Substitutions in a nanobody against an AraC/XylS-type protein

A tryptophan, with its broad indole ring, sits on a helix in the target, an HTH AraC/XylS-type domain-containing protein from Duffyella gerundensis. The binder is a nanobody. Every structure here is modelled, and every verdict on binding is a prediction drawn from the modelled interface, not a measurement.

Target sequence: MNRQTQIVKALQTWIEANLHHTLSVNDVAEKSGYSIWHIQRLFRQVTHKGVGEYIRERRLINAATALLTSNASVLSVALQYGYESQHAFTRSFRNYFSQPPGSWRRSGCCTATPLFSVIDPSSG

Starting nanobody: QVQLVESGGGLVQAEGSLRLSCLVSGDVSFILFLGWYRQAPGKQREFVARIYSNGSTYYADSVRGRFTISKDNSKKTLYLQMGSLQPEDTAVYYCRLVSANSYWGQGTQVTVSS

Backbone model:
């Protein structure tokens, strides 16, 4: 694995731990020690998307998980993942998942059961 | 990591049927959903169908009633049964798995001739 891939993977881990904070492309650049332009290029080379798009995707996937695994309101989940309003969250969620968050919850509600039998890495 | 391998694509006449398969391999501890997307030439990739971990399904309006998504947990395989196919269904079909991360297959070509 080359140095660029190692750098991006380390940043991905850091981003994941910071999704519930205010988190901008500038924050990632400062964490990495690279300019905004350089970090955007590195992310596109490794992940095929820019830093901002990557963060948005991570927030939406985590929000979608929270909607299915908890009783938190749609508004509460939106605020937890950095959206300024439920309206902004709903628009972003619908664009990404092709389904509004309320409909999403109703469709997949109340399950943590894996679709397939795999080794569960929990308990660690 | 997680790998998704689609199969079952091909050439079919209008009003025909095809069944797509997607074999899931690798270490996956929690799955939000499995799904199918498609991309016609010159168009953006669009949602087709998904199946949630609880077994519930959700379909795009354009395929509702014609396509059926299903899974076989013992074979780690996702299916898309496509019926009443029309030329507008011609596309590369992609399997998608969303867990803590989002994964895509390489796609399988479906061509519906008139």
């Amino acid at each position: 694995m080359n140095r660029q891939t190692q750098i991006v993977k380390a940043l991905q881990t850091w981003i994941e731990a910071n999704l519930h904070h205010t988190l901008s492309v500038n924050d990632v650049a400062e964490k990495s020690g690279y300019s905004i332009w350089h970090i955007q290029r590195l992310f596109r080379q490794v992940t095929h998307k820019g830093v901002g798009e990557y963060i948005r995707e991570r927030r939406l996937i985590n929000a979608a998980t929270a909607l299915l695994t908890s009783n938190a309101s749609v508004l509460s989940v939106a605020l937890q993942y950095g959206y300024e309003s439920q309206h902004a969250f709903t628009r972003s969620f619908r664009n990404y998942f092709s389904q509004p968050p309320g409909s999403w919850r109703r469709s997949g509600c109340c399950t943590a059961t894996p679709l397939f039998s795999v080794i569960d890495p929990s308990s660690g | 990591q997680v790998q998704l391998v689609e199969s079952g694509g091909g050439l079919v006449q209008a009003e025909g049927s095809l069944r797509l398969s997607c074999l899931v391999s690798g270490d996956v501890s929690f799955i939000l959903f499995l799904g199918w997307y498609r991309q016609a030439p010159g168009k953006q990739r669009e949602f087709v169908a998904r199946i949630y971990s609880n077994g519930s399904t959700y379909y795009a309006d354009s395929v509702r009633g014609r396509f059926t998504i299903s899974k076989d947990n013992s074979k780690k395989t996702l299916y898309l049964q496509m019926g009443s196919l029309q030329p507008e269904d011609t596309a590369v079909y992609y399997c998608r798995l969303v867990s803590a991360n989002s994964y895509w297959g390489q796609g399988t070509q479906v061509t519906v001739s008139s």

Numbering runs sequentially along each chain, not by an antibody scheme. At the start, the nanobody's CDR1 lies against the target's Phe97, Trp104, Leu115 and Phe116, CDR2 reaches Gln99 and Ser107, and CDR3 meets Arg58, Ile61 and Tyr96. Each round makes substitutions in the best nanobody so far, called the parent, and is judged against it.

1. Tyr52→Gln in CDR2, with Val98→Met, Ser99→Thr and Asn101→Asp in CDR3, is computed to be strongly unfavorable. In the parent, Tyr52 hydrogen-bonds to target Gln99 and rests against Trp104, Ser107 and Gly108. Binder Val98 contacts target Ile61, while the other two residues only graze the target. The variant has no reliable placement. Losing the ring beside Trp104 is a plausible cost, but the four substitutions cannot be separated.

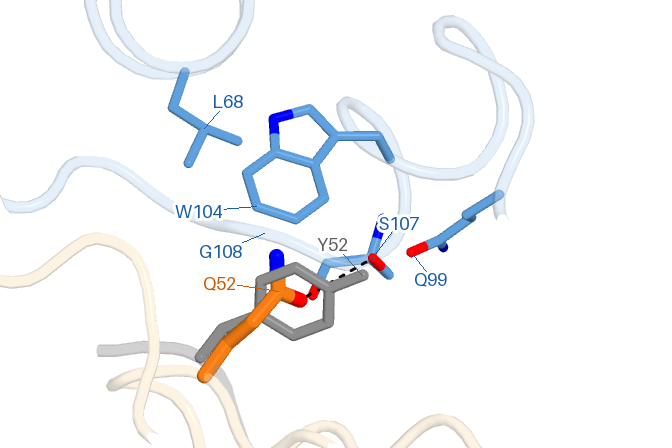
Tyr52→Gln near target Gln99, Trp104 and Ser107, with the old side chain in gray, the new one in orange and target residues in blue. Dashes in these pictures mark polar contacts in a single prediction; only those that persist from model to model count as bonds in the text.

2. Tyr58→Lys in CDR2 is predicted to boost binding and becomes the parent. The tyrosine lay against target Gln99, whereas the lysine hydrogen-bonds to the backbone of target Asn95, a natural use for an amine on a flexible chain. The pose also shifts. Binder Phe33 gains target Tyr96 and loses Trp104, binder Leu32 trades target Thr65 for Ile61, and the framework leaves target Ser98 and meets His48 through its Arg45. The benefit may come from this resettling as much as from the new bond.

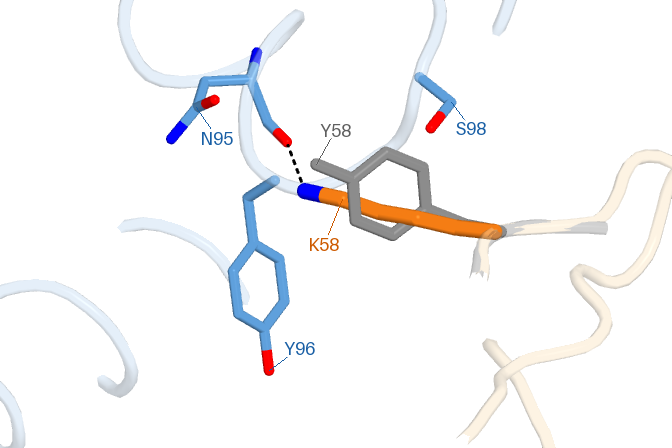
Tyr58→Lys near target Asn95, Tyr96 and Ser98, with the old binder laid onto the new pose.

3. With Ser56→Asn in CDR2, predicted binding is essentially unchanged, and the parent stays. Serine only brushes target Gln99, and the longer asparagine does little more with Ser98 and Gln99. Binder Leu32 loses contact with target Ile61 and Ala64, at no evident cost.

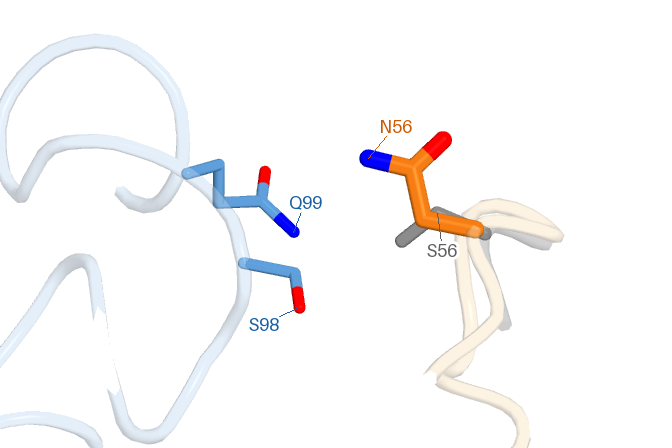
Ser56→Asn beside target Ser98 and Gln99.

4. The combination of Leu32→Phe in CDR1, Arg50→Phe and Tyr52→Phe in CDR2, and Arg96→Leu in CDR3 underperforms badly in silico. In the parent, Leu32 fits against target Ile61, Ala64 and Trp104. Binder Arg50 and Tyr52 engage target Tyr96, and Tyr52 also covers Phe97 and Trp104. Binder Arg96 forms a salt bridge with target Glu57, though it lies near the like-charged Lys49. The variant's position is too uncertain to read. Crowding at position 32 or loss of the salt bridge could each contribute.

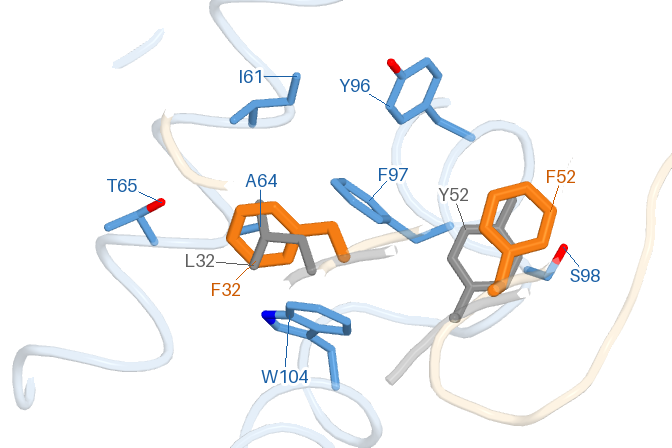
Leu32→Phe and Tyr52→Phe near target Ile61, Tyr96, Phe97 and Trp104.

5. Phe33→Tyr in CDR1 is computed to be neutral and is not kept. The ring stays against target Tyr96 and Phe97, and the tyrosine adds a hydrogen bond to Tyr96. Elsewhere, binder Ser56 gains a bond to target Gln99, and binder Ile31 loses target Leu115. A new hydrogen bond need not pay, since polar groups give up bonds to water to make it.

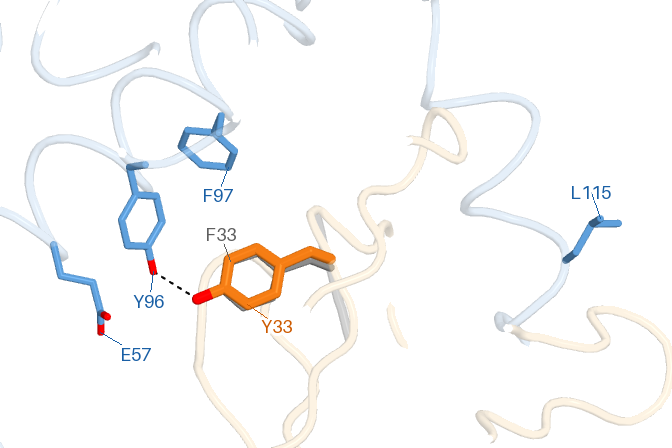
Phe33→Tyr beside target Tyr96 and Phe97.

6. Leu32→Asp is predicted to diminish binding sharply, and the parent stands. The CDR1 leucine sits against target Ile61, Ala64 and Trp104, all nonpolar, while the aspartate variant finds no dependable pose. A carboxylate is costly to strip of water, and this patch probably offers little in return.

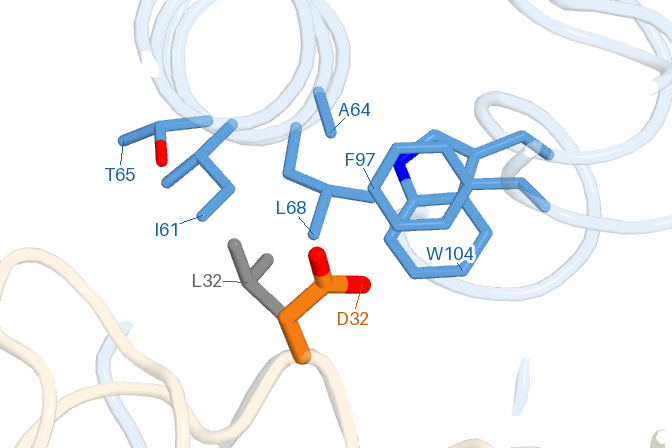
Leu32→Asp near target Ile61, Ala64 and Trp104, with the variant laid onto the earlier design's pose.

7. Ser53→Phe in CDR2 outperforms the parent in silico and replaces it. The serine hardly reaches target Trp104 and the loop around Leu115, but the phenylalanine lies against Leu68, Trp104, Ser107 and Gly108. The ring appears to fill a partly hydrophobic space that serine leaves open. Binder Asn54 and Ser56 gain hydrogen bonds to target Ser107 and Gln99, respectively. In CDR1, Phe30 moves from target Thr65 to Leu68, and Leu32 lets go of target Ile61 and Ala64.

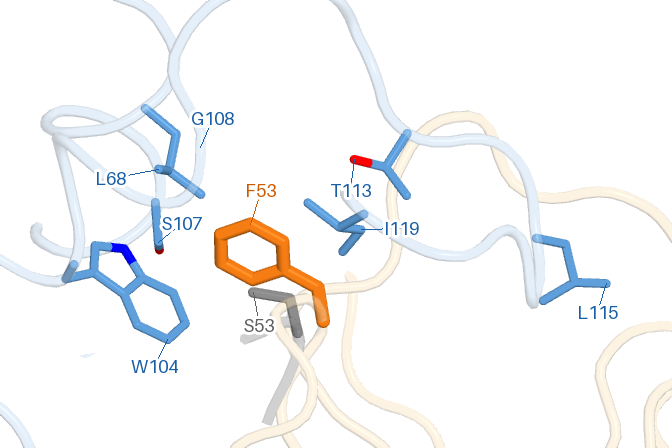
Ser53→Phe among target Leu68, Trp104, Ser107 and Gly108.

8. Thr57→Trp in CDR2 leaves predicted binding about level, so threonine stays. Both residues merely skim target Ser98, and binder Ala100 loses its backbone hydrogen bond to target Arg58. A large ring seems to add nothing where it has no surface to cover.

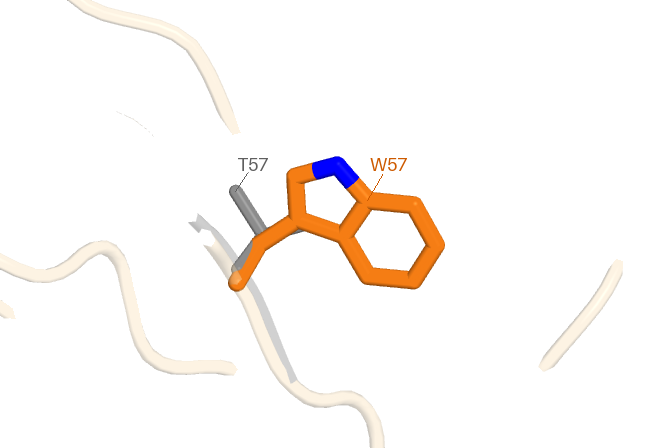
Thr57→Trp, with no target residue close enough to be drawn.

9. Leu97→Met in CDR3 is computed to be highly unfavorable and is dropped. Neither residue keeps steady contact with the target, so the contacts do not explain the result. An effect on the nanobody's own packing is possible.

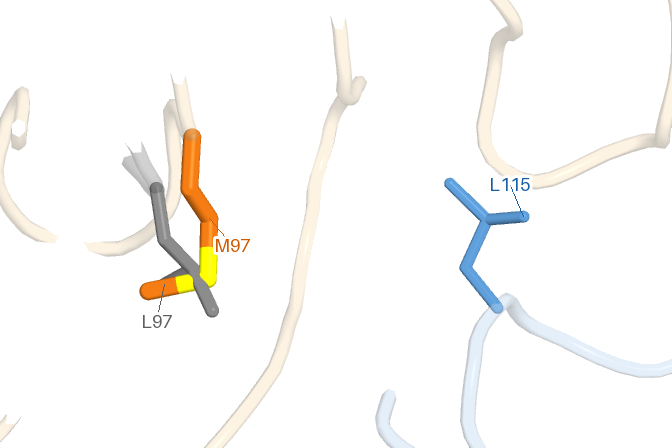
Leu97→Met, shown with target Leu115.

10. Together, Ser29→His in CDR1, Phe53→Pro and Asn54→Met in CDR2, and Ala100→Asp in CDR3 are predicted to diminish binding greatly. Proline keeps none of the ring's contacts with target Leu68, Trp104, Ser107 and Gly108. Methionine still touches target Ser107 but loses the asparagine's hydrogen bonds to it and to Gln99. Binder position 29 stays clear of the target, and position 100 keeps its backbone bond to target Arg58. The pose shifts, and binder Tyr52 slips off target Trp104. The CDR2 losses are the likeliest cause, though no substitution is isolated.

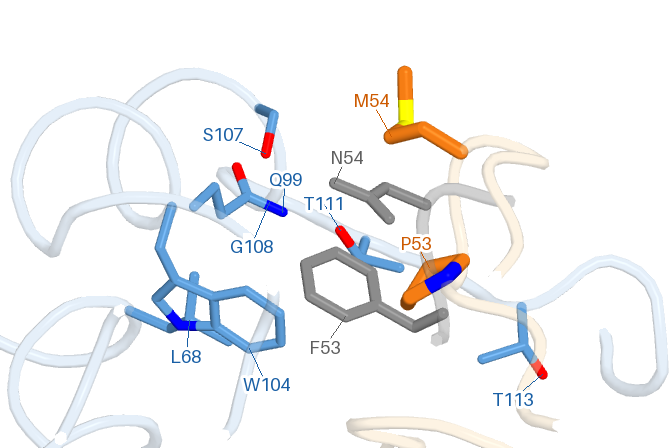
Phe53→Pro and Asn54→Met near target Leu68, Gln99, Trp104 and Ser107.

11. The set of Arg50→Thr, Tyr52→Phe and Ser56→Asn in CDR2, with Ala100→Ile in CDR3, is computed to be favorable, and all four pass to the new parent. Threonine gives up the arginine's hydrogen bonds to target Tyr96 and makes no lasting contact. Phe52 loses the hydroxyl's bond to the backbone of target Tyr96 but stays against Phe97 and Trp104. Binder Lys58 now bonds to that backbone, perhaps making up for both losses. Asn56 keeps the serine's bond to target Gln99, and Ile100 retains the backbone bond to target Arg58 while adding contact with Asn62. In CDR1, Leu32 gains contact with target Trp104, and Phe30 returns from target Leu68 to Thr65. The credit belongs to the set as a whole.

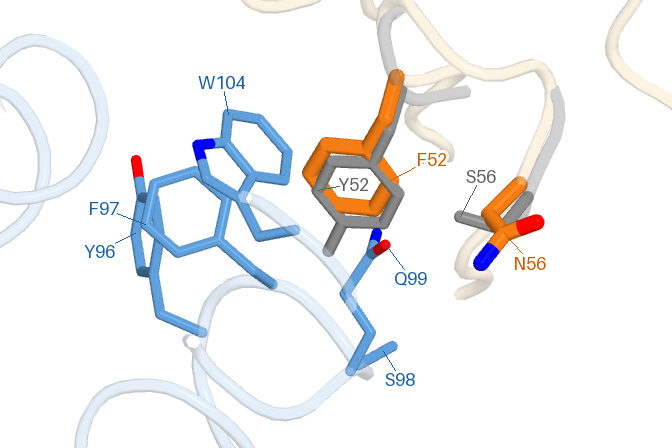
Tyr52→Phe and Ser56→Asn near target Tyr96, Phe97, Gln99 and Trp104.

12. Asn101→Asp in CDR3 makes no appreciable difference in silico and is not adopted. Neither side chain holds a contact with the target, so the added charge apparently finds no steady partner.

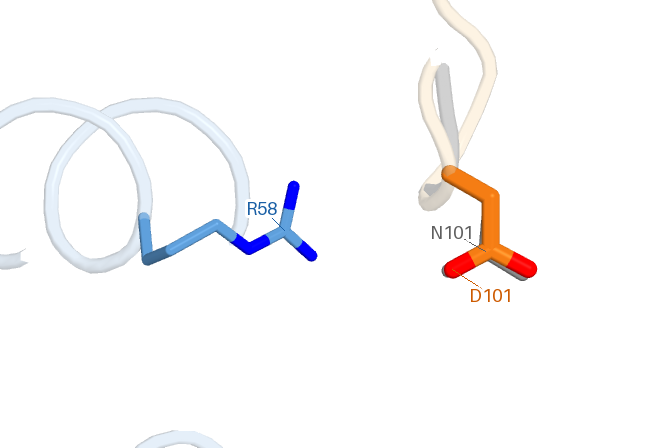
Asn101→Asp, shown with target Arg58.

13. A variant carrying Ser29→Arg and Phe30→Gln in CDR1, with Ile51→Phe and Asn56→Tyr in CDR2, heavily underperforms the parent in silico. In the parent, Phe30 rests on target Thr65 and Asn56 bonds to target Gln99. Binder Ile51 only grazes target Leu115, and binder Ser29 has no stable contact. The variant cannot be placed with confidence, so the cause remains open.

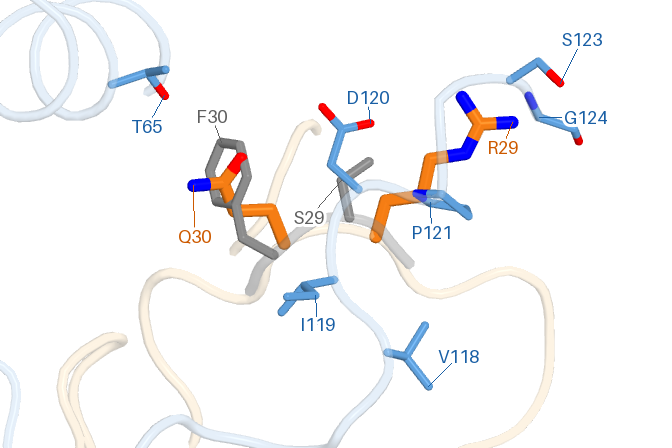
Phe30→Gln and Ser29→Arg, shown with target Thr65 and residues of the target's tail, including Ile119 and Asp120.

14. Phe53→Val is predicted to diminish binding, and phenylalanine stays. The parent's ring spans target Leu68, Trp104, Ser107, Gly108 and Thr111, but valine reaches only Trp104. Binder Leu32 gains target Ile61, while binder Ile100 loses target Asn62. Taken with round 7, this suggests that position 53 needs size as well as hydrophobicity.

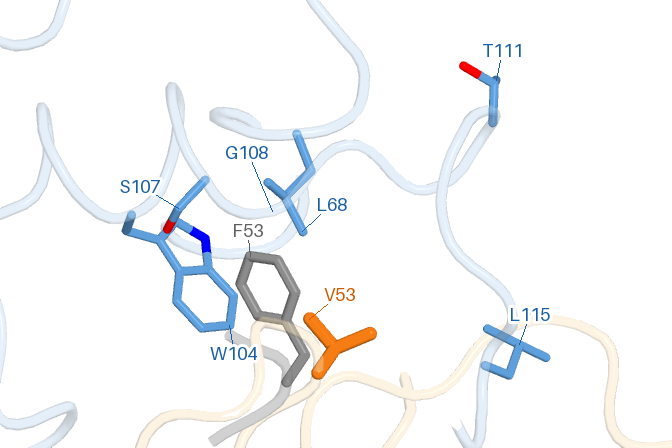
Phe53→Val among target Leu68, Trp104, Ser107, Gly108 and Thr111.

15. For Leu32→Thr, the computed effect is strongly unfavorable, and leucine is retained. Threonine keeps the contact with target Trp104 and adds Phe97, while binder Phe53 gains target Leu115, so the contacts alone do not explain the drop. As with aspartate in round 6, a shorter, more polar side chain may suit this nonpolar patch poorly.

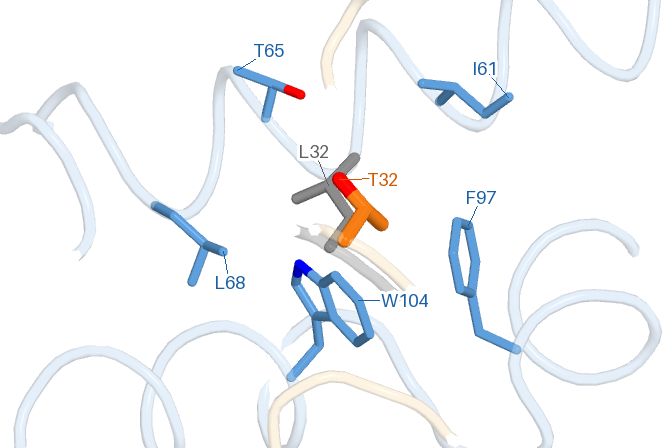
Leu32→Thr near target Ile61, Phe97 and Trp104.

16. Phe30→Asn in CDR1 performs on a par with the parent in silico and is not carried forward. The ring's contact with target Thr65 disappears, and asparagine makes no steady replacement. That contact therefore seems to contribute little.

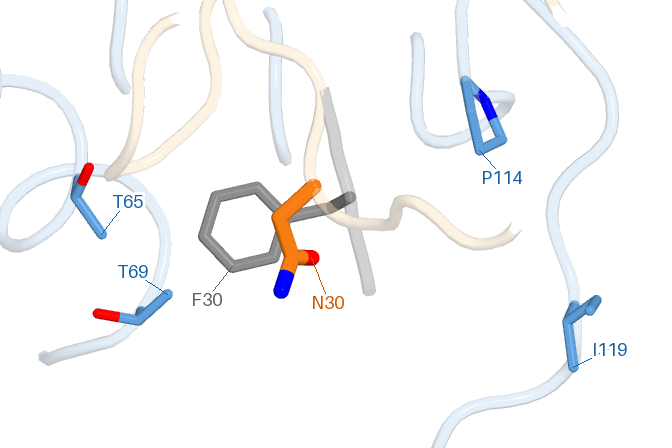
Phe30→Asn near target Thr65 and Thr69.

17. Predicted binding is greatly diminished by Phe33→Leu, and the parent is unchanged. The CDR1 ring lies against target Tyr96 and Phe97, whereas leucine meets Trp104 in a shifted pose. Binder Phe47, Arg96 and Val98 find new contacts, but binder Phe30, Leu34 and Arg45 lose theirs with target Thr65, Leu115 and His48, respectively. Since tyrosine is tolerated here, a flat aromatic ring is probably what holds this arrangement.

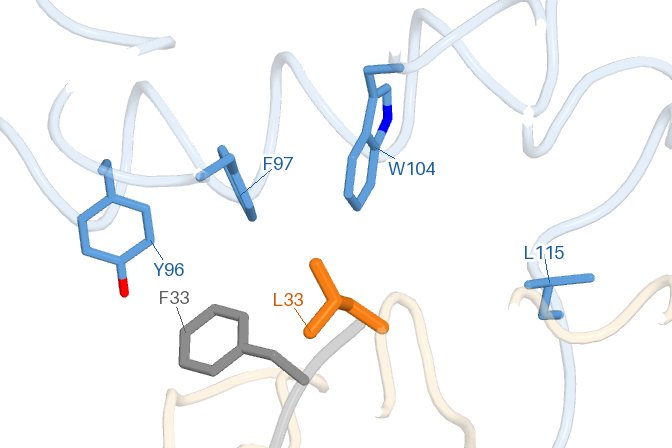
Phe33→Leu near target Tyr96, Phe97 and Trp104.

18. Phe30→Ile in CDR1, Asn54→Leu and Lys58→Asn in CDR2, and Ile100→Glu in CDR3 are jointly computed to be very unfavorable, and none is kept. Ile30 leaves target Thr65 and only skims Leu68 and Thr69. Leu54 touches target Ser107 but lacks the hydrogen bonds to it and to Gln99. Asn58, shorter than lysine, loses the bonds to the backbone of target Asn95 and Tyr96. Glu100 keeps the backbone bond to target Arg58 but loses Asn62. Binder Phe52 and Phe53 also shed contacts. The lost CDR2 hydrogen bonds are a reasonable explanation, though their share is unknown.

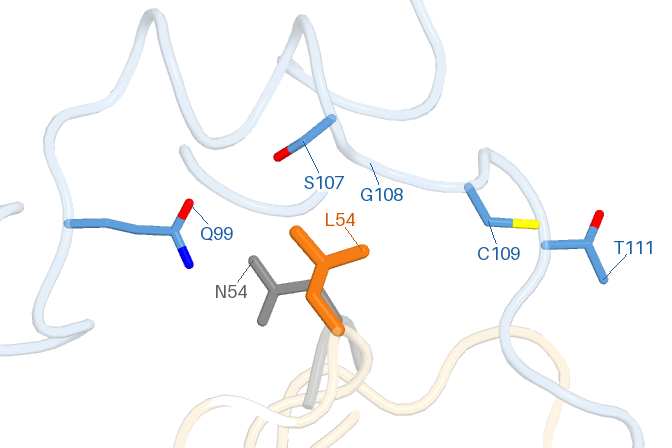
Asn54→Leu near target Gln99, Ser107 and Gly108.

The best design overall comes from round 11 and carries Arg50→Thr, Tyr52→Phe, Ser53→Phe, Ser56→Asn, Tyr58→Lys and Ala100→Ile. It is predicted to bind far better than the starting nanobody, with a confidently modelled interface.

Final nanobody: QVQLVESGGGLVQAEGSLRLSCLVSGDVSFILFLGWYRQAPGKQREFVATIFFNGNTKYADSVRGRFTISKDNSKKTLYLQMGSLQPEDTAVYYCRLVSINSYWGQGTQVTVSS

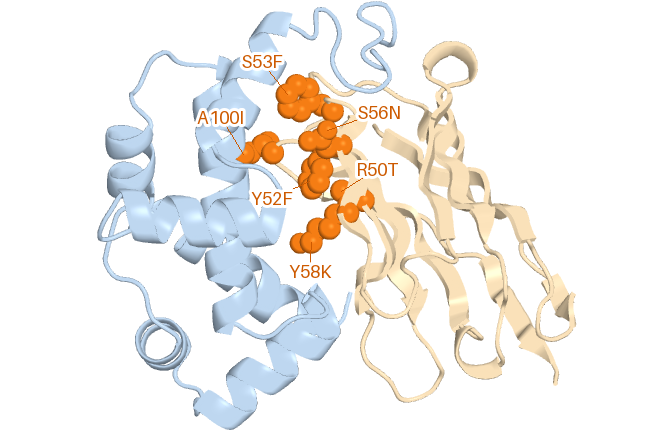
The whole final complex, with the target in pale blue, the binder in pale orange and the side chains that differ from the start as orange spheres.

The predictions favor a binder that covers the target's Tyr96, Phe97 and Trp104 with nonpolar side chains. Single substitutions support leucine at binder position 32, phenylalanine or tyrosine at 33, and a large ring at 53 that reaches from target Leu68 to Thr111. They also support lysine at binder position 58, where it can bond to the backbone of target Asn95 and Tyr96.

Less directly, the predictions favor a ring at binder position 52, hydrogen-bonding residues at 54 and 56 facing target Gln99 and Ser107, and isoleucine at 100 beside target Asn62. The salt bridge from binder Arg96 to target Glu57 and the contacts of binder Ile31 and Leu34 with target Leu115 and Phe116 are part of the final interface, but are never tested alone.

The changes to avoid, by these predictions, are short polar or acidic residues at binder position 32, loss of the ring at 33 or 53, and methionine in place of binder Leu97. The single substitutions tried at peripheral binder positions 30, 57 and 101 bring no computed gain.